# Reading side-chain swaps in a nanobody against a protein adenylyltransferase

The starting design is a 121-residue nanobody (VHH) that has no convincingly settled position on its target, a protein adenylyltransferase, possibly just one domain of it. Every structure and binding outcome here is a prediction, with no experimental measurement behind it.

Target sequence: MTGKTTSVPTGKQTKDTAYFTKILRQHLPALSKQYGISYLGIFGSYVRGEQKEDSDLDVLVEFSETPALSKTPDLFEFIGLKQDLSDMLGIKVDLVMKNALKPGIGERIREEVVQV

Starting design: QVQLQESGGGLVQAGGSLRLSCAASGTIIRKNNAGWYRQAPGKEREFVAAIKPSGRELYADSVKGRFTISRDNAKNTVYLQMNSLKPEDTAVYYCAVGERRAAGYPGRLYWGQGTQVTVSS

Co-folded model of the target and the binder:
């Protein structure tokens, strides 16, 4: 049996958790300044290695300094951030607020999330 | 006090067009996120379109290509041009304007009282 080592295939960039995390970390200072982000993480199928070609990227976010007078964030800001992240990463982003996590689902997300 | 007055709603046949207007006072449209939400009977209020201070336009997927948001800064007014209307577009349409947020803090939305849009088949 010939033992030639084949080179790793090249030429295509794999869009996996490491790929998205690297891009997010590179932009995090600007995103934090623009949107007031105090926490950003990736969870879901990409973190579990279960993603399919059509999978959305699940992103968990928390904003700095929520005012006592507001019970919800500015919804236009939330939509704008979701669209900016989708454009930046080249994938549809499913954006979830950390303080909106439901019991049960929230526990699973906290166990798997990869903080950016 | 911020006040938002919507106008331009009404009854229209499917395939028709309407233009909604939202005149604002007590806030400056060009300095804030401004846009439209809608609420159909028995449903939650949903995002339709917005325009950011930069002029960037945001659209819900269900209206992209059919609706166009714009503003007139001199009149302090935001518009929604609705073309190719469908019965599914039937809803009360609400104008909304964000406050300029403090550093690191998302602002709140101010809301109008709404204008009815009814699209008959």
């Amino acid at each position: 049996m010939t033992g030639k080592t084949t080179s790793v295939p090249t030429g295509k960039q794999t869009k996996d958790t490491a790929y998205f995390t690297k891009i997010l970390r590179q932009h995090l200072p600007a995103l934090s300044k623009q949107y007031g982000i105090s926490y950003l993480g990736i969870f879901g199928s990409y973190v579990r290695g279960e993603q399919k070609e059509d999978s959305d990227l699940d992103v968990l976010v928390e904003f700095s300094e929520t005012p006592a007078l507001s019970k919800t964030p500015d919804l236009f800001e939330f939509i704008g951030l979701k669209q900016d992240l989708s454009d930046m990463l080249g994938i549809k982003v499913d954006l979830v607020m950390k303080n909106a996590l439901k019991p049960g689902i929230g526990e699973r997300i906290r166990e798997e999330v990869v903080q950016v | 006090q911020v006040q938002l007055q919507e106008s331009g709603g009404g009854l229209v046949q499917a395939g028709g067009s309407l233009r909604l207007s939202c005149a604002a006072s007590g806030t400056i449209i060009r300095k804030n996120n401004a846009g439209w939400y809608r609420q159909a009977p028995g449903k939650e209020r949903e995002f339709v379109a917005a325009i950011k201070p930069s002029g960037r336009e945001l659209y819900a997927d269900s209206v992209k290509g059919r609706f166009t948001i714009s503003r007139d800064n001199a009149k302090n007014t935001v518009y929604l041009q609705m073309n190719s209307l469908k019965p599914e577009d039937t809803a009360v349409y609400y104008c909304a304007v964000g406050e300029r947020r403090a550093a690191g803090y998302p602002g709140r939305l101010y809301w109008g009282q709404g204008t009815q849009v009814t699209v008959s088949s």

Residues are numbered sequentially along each chain, without an antibody numbering scheme. All swaps are in the binder, and target residues are identified as such. Each variant is built on and compared with the baseline, the best design so far.

## 1. Ala96→Pro

Q: Ala96, at the base of CDR3, has no reliable contacts to assign. Is binding predicted to be tighter or looser after Ala96→Pro?

A: Looser. The binder remains unsettled, so contacts offer no explanation.

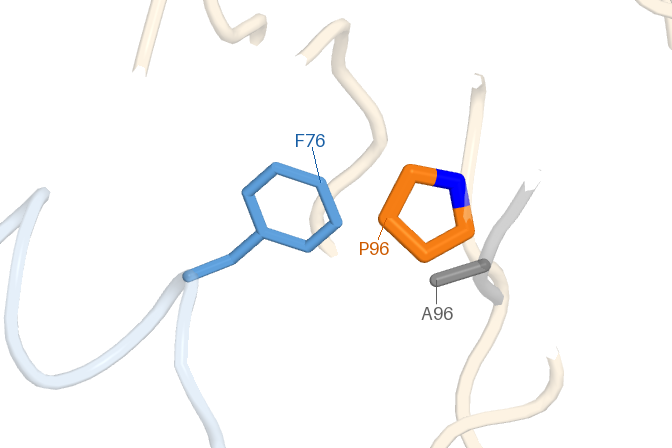
Ala96→Pro near target Phe76, with the old side chain gray, the new one orange and target residues blue. Here and below, any dashes link polar atoms that lie close in one sampled model; a bond that most other predictions lack is treated as absent in the text.

## 2. Asn33→Thr

Q: Asn33 in CDR1 also has no defined partner. Does the Asn33→Thr variant retain, exceed or fall short of the baseline's predicted binding?

A: It falls short. Neither design docks convincingly, leaving the cause unclear.

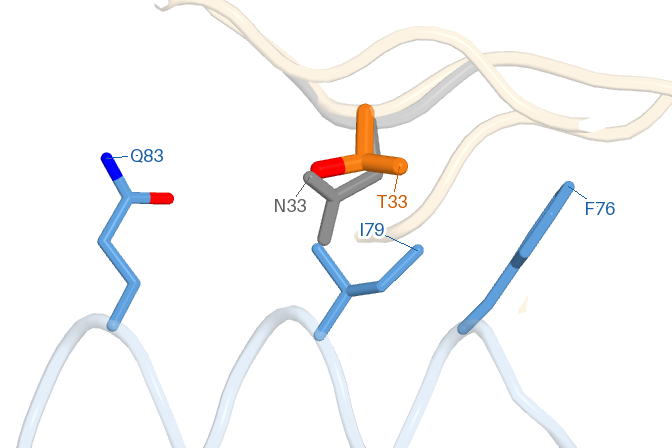
Asn33→Thr, overlaid, with target Phe76, Ile79 and Gln83.

## 3. Pro53→Arg and Gly104→Ala

Q: Neither Pro53 in CDR2 nor Gly104 in CDR3 has dependable contacts. Are Pro53→Arg and Gly104→Ala together predicted to strengthen or weaken binding?

A: To strengthen it, and this variant becomes the baseline. The binder now settles into position, yet Arg53 has no lasting partner and Ala104 only grazes target Thr72. Altered loop flexibility may help, but neither swap can be singled out.

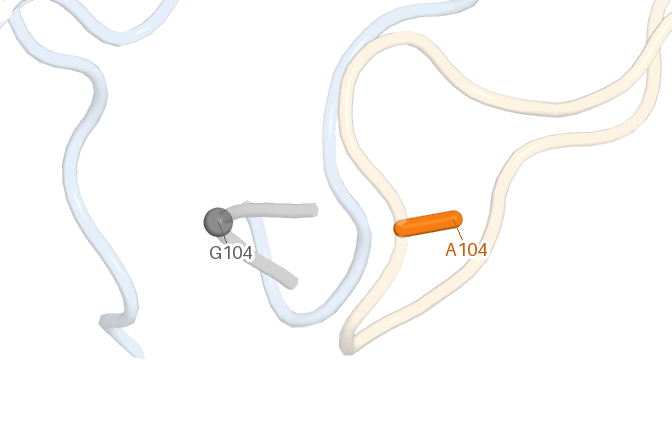
Gly104→Ala, overlaid, with no target residue near enough to draw.

## 4. Lys52→Thr, Gly98→Ser and Tyr105→Leu

Q: Lys52 in CDR2 forms a salt bridge with target Glu77. In CDR3, Gly98 brushes target Asp74 and Phe76, while Tyr105 rests on target Met97. Following Lys52→Thr, Gly98→Ser and Tyr105→Leu, how does predicted binding compare?

A: It is better, and all three swaps enter the baseline. Thr52 and Leu105 lack stable contacts, but Ser98 hydrogen-bonds to target Asp74 and lies against it and Phe76.

The binder shifts: Arg56 meets target Gly80, and Arg100 pairs with target Glu77 and hydrogen-bonds to the Thr72 backbone. Asn33 loses its packing on target Asp74, and Leu109 on target Phe76. The new polar contacts plausibly outweigh the losses, though credit is shared among the swaps.

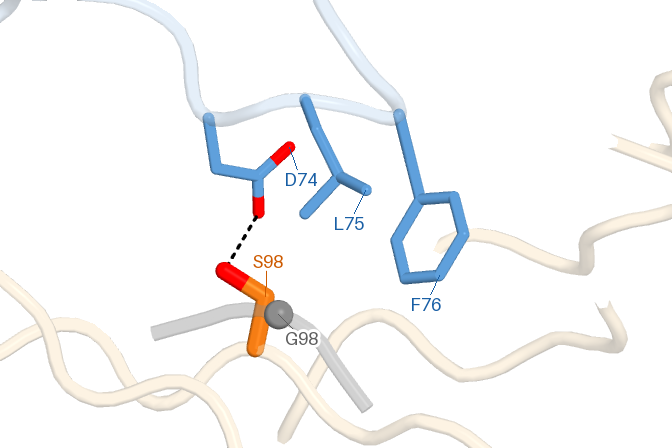
Gly98→Ser with target Asp74, Leu75 and Phe76.

## 5. Ala96→Tyr and Ser98→Leu

Q: Ala96 skims target Phe76, and Ser98 has the contacts just described. Would Ala96→Tyr with Ser98→Leu be a predicted step backward?

A: Yes, a large one, with no credible docking left. Leucine cannot supply serine's hydrogen bond, and either larger side chain may crowd the interface.

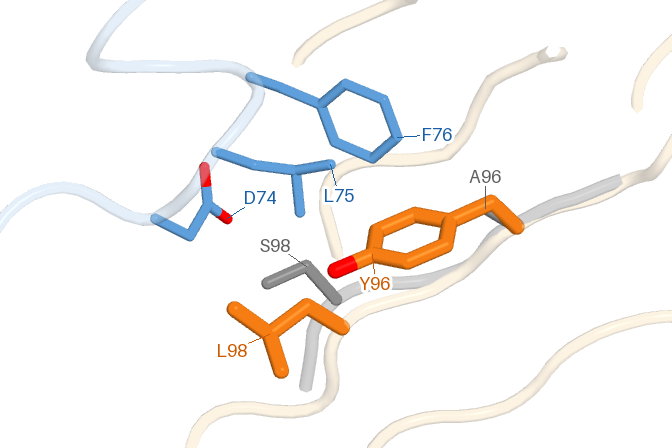
Ser98→Leu and Ala96→Tyr, overlaid, with target Asp74, Leu75 and Phe76.

## 6. Arg56→Leu, Ala96→Phe and Leu109→Val

Q: Arg56 in CDR2 hydrogen-bonds to target Tyr35, lies on Gly80 and forms a salt bridge with Asp84. Ala96 skims target Phe76, and Leu109 in CDR3 rests on target Leu75. Would Arg56→Leu, Ala96→Phe and Leu109→Val leave predicted binding unaffected?

A: No, it drops sharply and the placement becomes uncertain. Lost polar bonds, added bulk and a shorter hydrophobic reach are all possible causes.

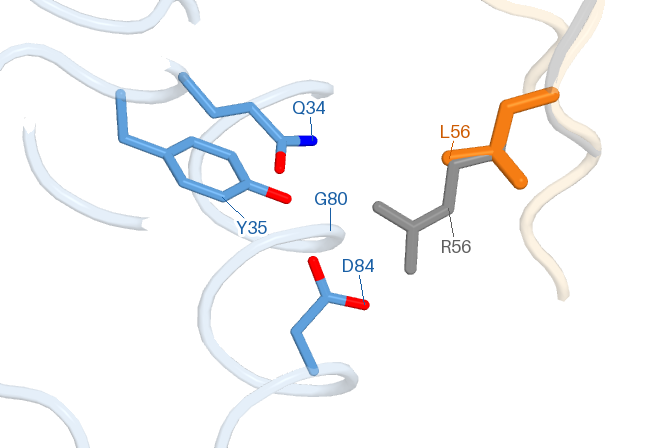
Arg56→Leu, overlaid, with target Tyr35, Gly80 and Asp84.

## 7. Gly35→Val, Leu58→Pro and Arg100→Gln

Q: Gly35 in CDR1 grazes target Phe76, Leu58 in CDR2 covers target Gly80, and Arg100 in CDR3 holds target Thr72 and Glu77. Is predicted binding tighter or looser after Gly35→Val, Leu58→Pro and Arg100→Gln?

A: Much looser, with no settled fit. Valine adds bulk, proline may distort the strand and glutamine lacks the positive charge; any could be responsible.

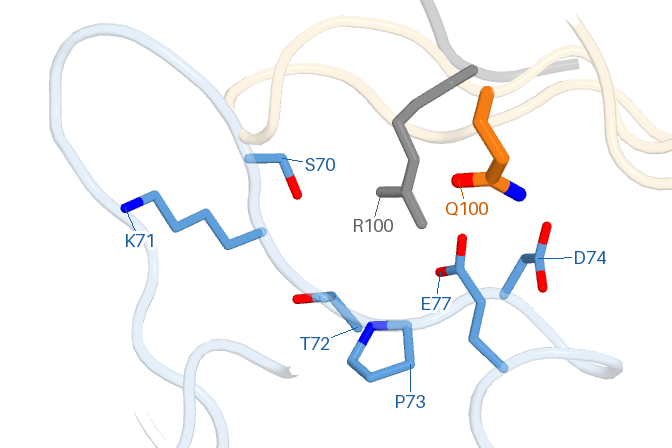
Arg100→Gln, overlaid, with target Thr72, Asp74 and Glu77.

## 8. Ala34→Trp and Leu58→Tyr

Q: Ala34 in CDR1 lightly touches target Phe76, and Leu58 covers target Gly80. With Ala34→Trp and Leu58→Tyr, is the baseline's predicted binding retained, exceeded or missed?

A: Missed by far. Trp34 still only grazes target Phe76, while Tyr58 spreads over target Gly80, Gln83 and Asp84, hydrogen-bonding to the last. The binder moves: Arg53 pairs with target Glu77, and Ala96 and Leu109 press on target Phe76. However, Arg56 lets go of target Tyr35 and Gly80, and Ser98 of target Phe76. The new contacts apparently do not make up for the disturbance.

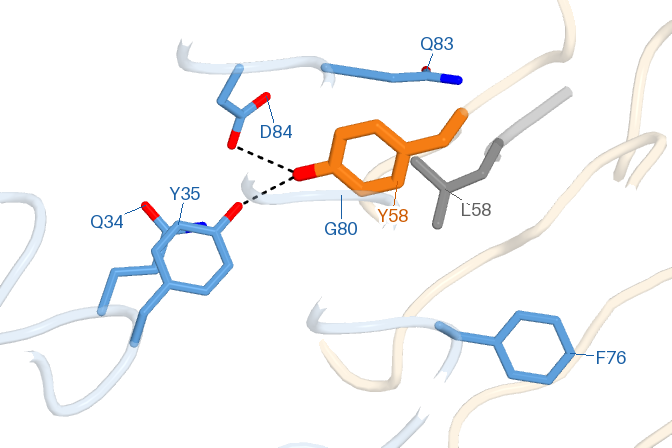
Leu58→Tyr with target Gly80, Gln83 and Asp84.

## 9. Asn33→Val, Tyr59→Pro and Ala103→Pro

Q: Asn33 hydrogen-bonds to target Asp74 and Glu77 and leans on Phe76. The backbone of Tyr59 in CDR2 bonds to target Gln83, and Ala103 in CDR3 brushes target Pro67, Ala68 and Ser70. Are Asn33→Val, Tyr59→Pro and Ala103→Pro predicted to strengthen or weaken binding?

A: To weaken it greatly, leaving no reliable docking. Valine has no polar group and proline no backbone NH, so lost hydrogen bonds may contribute.

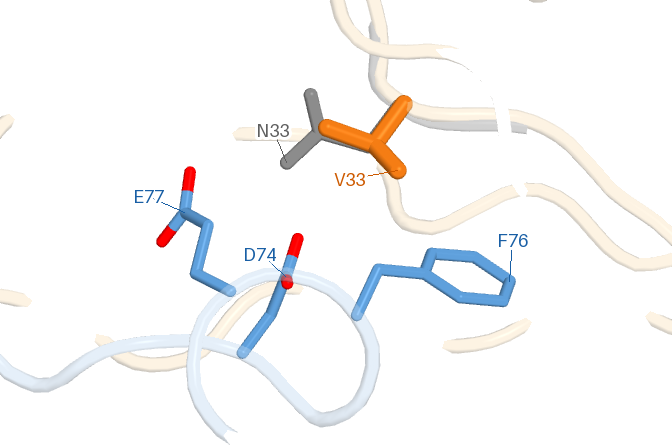
Asn33→Val, overlaid, with target Asp74, Phe76 and Glu77.

## 10. Gly35→Ser

Q: Gly35 just reaches target Phe76. Following Gly35→Ser alone, how does predicted binding compare with the baseline?

A: It is far worse, and the binder no longer settles. Even a small side chain may take up room that the target's ring needs.

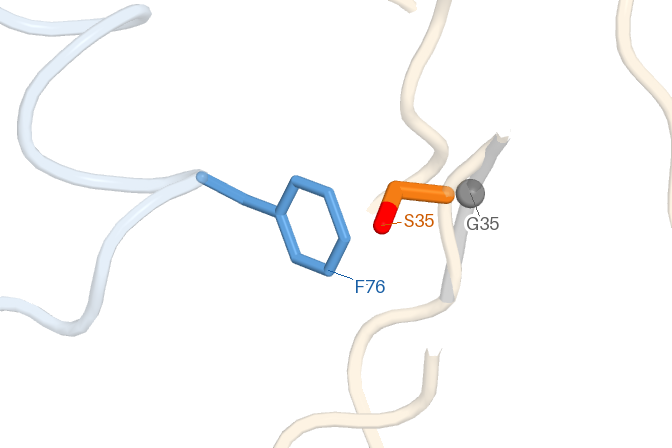
Gly35→Ser, overlaid, with target Phe76.

## 11. Ala34→Ser and Arg100→Glu

Q: Ala34 grazes target Phe76, while Arg100 bonds to target Thr72 and Glu77. Would Ala34→Ser with Arg100→Glu be a step backward in predicted binding?

A: Yes, a big one. Ser34 keeps the light touch and Leu109 gains packing on target Phe76, but Glu100 merely brushes target Lys71. Placing negative charge near target Asp74 and Glu77 is the likelier cause, though it is not isolated.

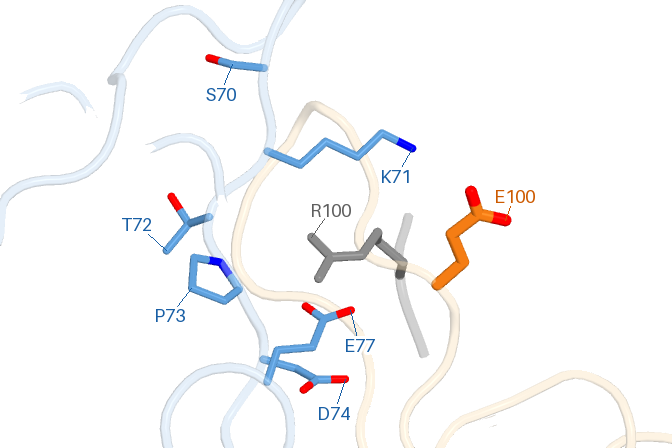
Arg100→Glu with target Lys71, Thr72, Asp74 and Glu77.

## 12. Thr52→Leu

Q: Thr52 makes no consistent contact with the target. Is it true that Thr52→Leu would leave predicted binding unaffected?

A: No, it rises, and this variant becomes the baseline. Leu52 lies against target Phe76. Its longer nonpolar side chain probably buries ring surface that threonine cannot reach.

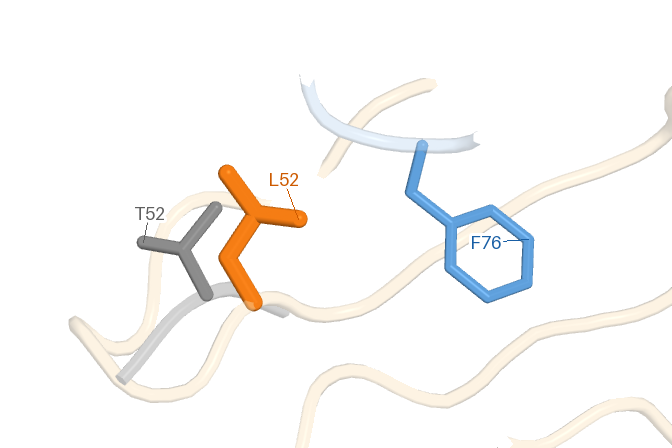
Thr52→Leu with target Phe76.

## 13. Gly35→Phe

Q: Gly35 still sits at the edge of target Phe76. Is predicted binding tighter or looser after Gly35→Phe?

A: Far looser, with no trustworthy placement. Polar serine and aromatic phenylalanine both fare badly here, suggesting that space matters more than polarity.

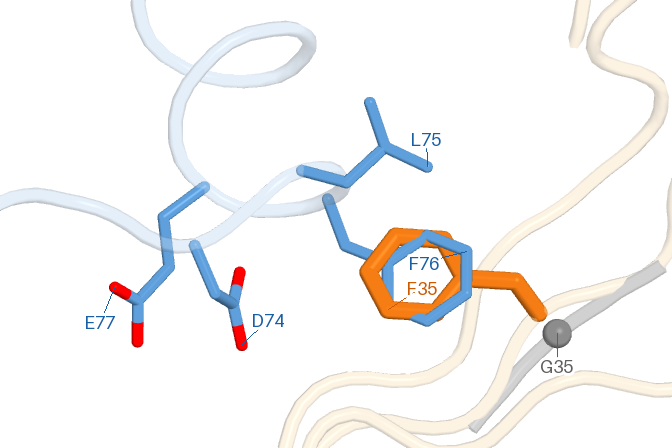
Gly35→Phe, overlaid, with target Asp74, Leu75, Phe76 and Glu77.

## 14. Arg56→Gln, Ser98→Phe and Arg100→Pro

Q: Arg56 holds target Tyr35 and Asp84, Ser98 target Asp74 and Phe76, and Arg100 target Thr72 and Glu77. Do Arg56→Gln, Ser98→Phe and Arg100→Pro retain, exceed or fall short of the baseline's predicted binding?

A: They fall far short, and the fit becomes uncertain. Two positive charges and a hydroxyl disappear together, probably leaving the target's acidic groups poorly matched.

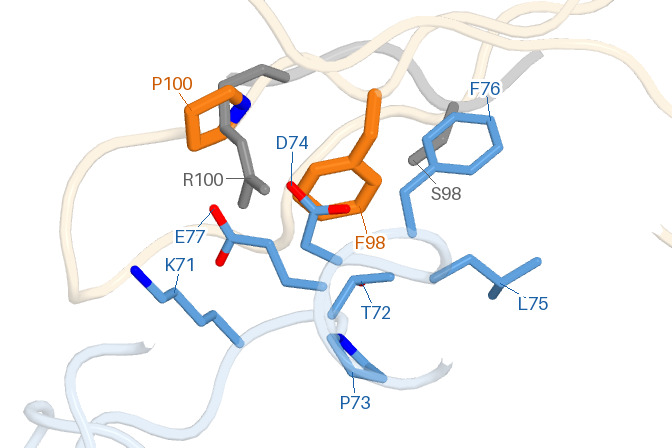
Ser98→Phe and Arg100→Pro with target Thr72, Asp74, Phe76 and Glu77.

## 15. Asn33→Ser and Ala103→Gly

Q: Asn33 bridges target Asp74 and Glu77 while touching Phe76, and Ala103 grazes target Pro67. Are Asn33→Ser and Ala103→Gly predicted to strengthen or weaken binding?

A: To weaken it. Ser33 keeps target Asp74 and Phe76 but misses Glu77, and Gly103 skims target Glu65. Ser98 trades its bond to target Asp74 for one to the Leu75 backbone, Arg100 loses its salt bridge, and framework Tyr37 leaves target Leu75. Leu52 and Leu58 gain packing on target Glu77 and Ile79, respectively. The thinner polar network may explain the decline.

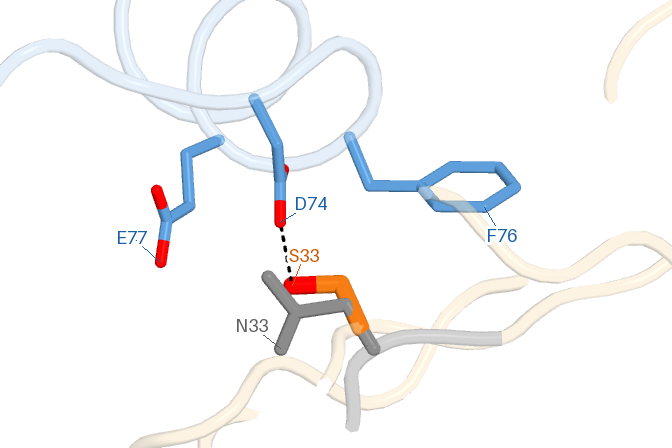
Asn33→Ser with target Asp74, Phe76 and Glu77.

## 16. Arg56→Gly and Ala104→Ser

Q: Arg56 bonds to target Tyr35 and Asp84, whereas Ala104 has no regular partner. Following Arg56→Gly and Ala104→Ser, how does predicted binding compare?

A: It is much worse. Neither new residue holds the target, although Leu58 gains contact with target Phe76. Losing arginine's two polar links is the probable cost, but the swaps are not separated.

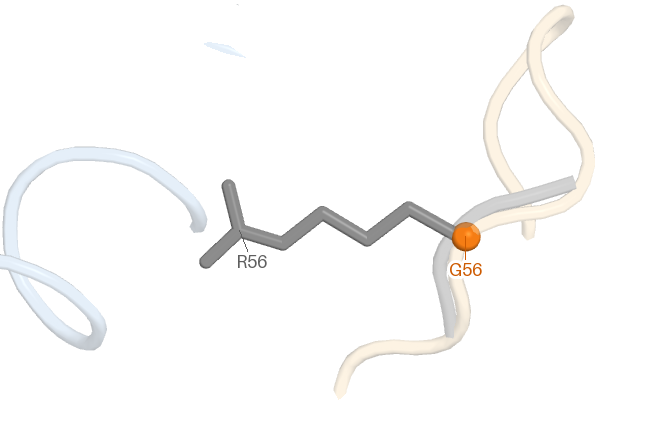
Arg56→Gly, overlaid, with no target residue near enough to draw.

## 17. Ala103→Ser

Q: Ala103 only brushes target Pro67. Would Ala103→Ser be a predicted step backward?

A: No, more like standing still, so the baseline keeps alanine. Ser103 finds no lasting partner, suggesting that the original touch contributes little.

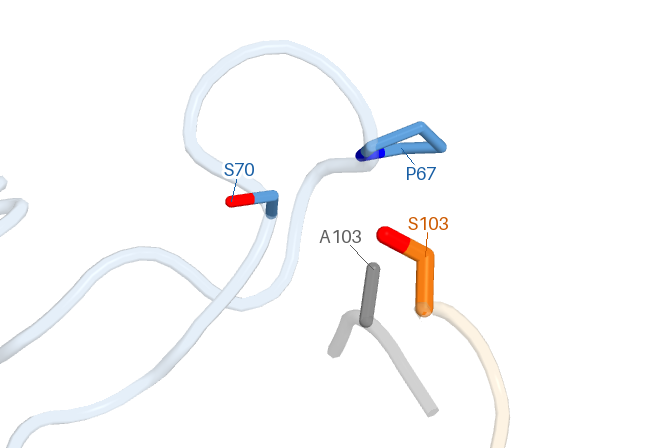
Ala103→Ser with target Pro67 and Ser70.

## 18. Asn33→Trp, Leu58→Phe and Arg100→Asn

Q: Asn33 contacts target Asp74, Phe76 and Glu77, Leu58 covers target Gly80, and Arg100 holds target Thr72 and Glu77. Would Asn33→Trp, Leu58→Phe and Arg100→Asn leave predicted binding unaffected?

A: No, it drops steeply, with no convincing docking. Two bulky rings and a lost charge could each disrupt the fit.

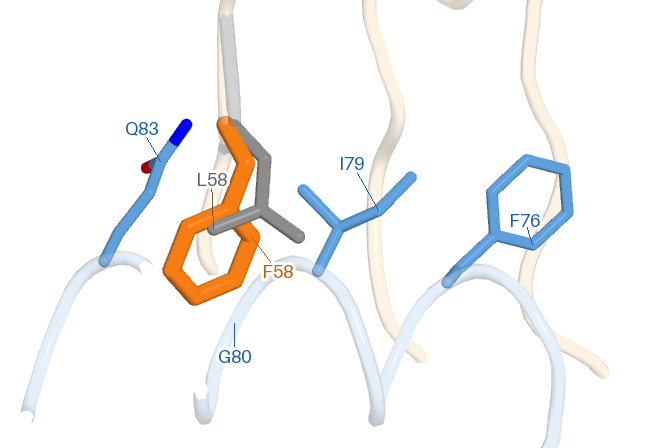
Leu58→Phe, overlaid, with target Phe76, Ile79, Gly80 and Gln83.

## 19. Ala103→Glu

Q: Ala103 remains in glancing contact with target Pro67. Is predicted binding tighter or looser after Ala103→Glu?

A: Neither, really, and the baseline stands. Glu103 just grazes target Leu69, so this peripheral position seems to tolerate a charge.

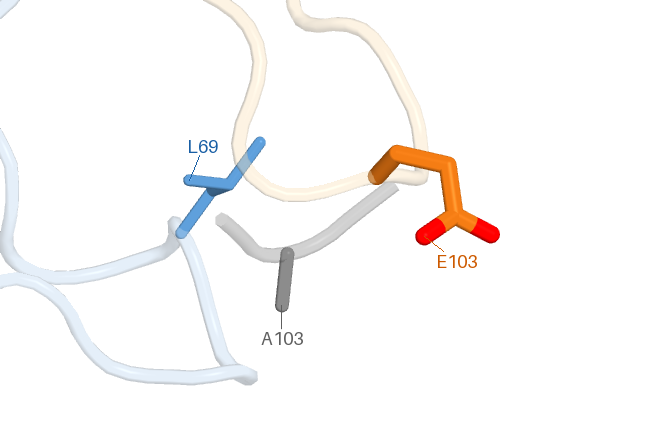
Ala103→Glu, overlaid, with target Leu69.

## What the predictions favor

The best design is variant 12, carrying Lys52→Leu (by way of threonine), Pro53→Arg, Gly98→Ser, Gly104→Ala and Tyr105→Leu. It is predicted to bind far better than the start, with moderate confidence in its interface.

Final design: QVQLQESGGGLVQAGGSLRLSCAASGTIIRKNNAGWYRQAPGKEREFVAAILRSGRELYADSVKGRFTISRDNAKNTVYLQMNSLKPEDTAVYYCAVSERRAAALPGRLYWGQGTQVTVSS

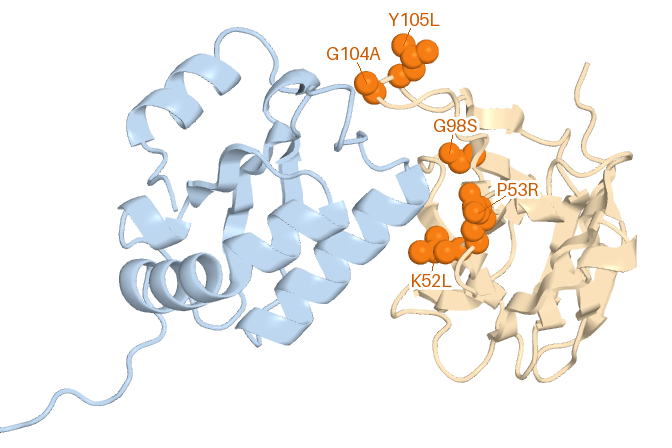
The final complex, with the target pale blue, the binder pale orange and side chains that differ from the start as orange spheres.

The predictions favor a nonpolar cradle for the target's helical Leu75, Phe76 and Ile79. Binder Tyr37, Phe47, Ala50 and Leu52 surround target Phe76, with Leu52 the one gain traced to a single swap. Tyr37 and Leu109 cover target Leu75, Phe47 reaches target Ile79, and Leu58 lies over target Gly80.

Around this core, they favor hydrogen-bond donors and positive charge. Binder Asn33 and Ser98 serve target Asp74, Asn33 and Arg100 serve target Glu77, and Arg100 also holds the target's Thr72 backbone. Arg56 links target Tyr35 and Asp84, while the Tyr59 backbone bonds to target Gln83. Support for these roles comes mostly from combined swaps.

Binder position 103 accepts alanine, serine or glutamate about equally. The clearest thing to avoid is a side chain at binder position 35. With less certainty about individual blame, the predictions also disfavor bulky replacements at 33, 34, 58, 96 and 98, proline at 58, 59 or 96, and giving up Asn33 or either arginine at 56 and 100.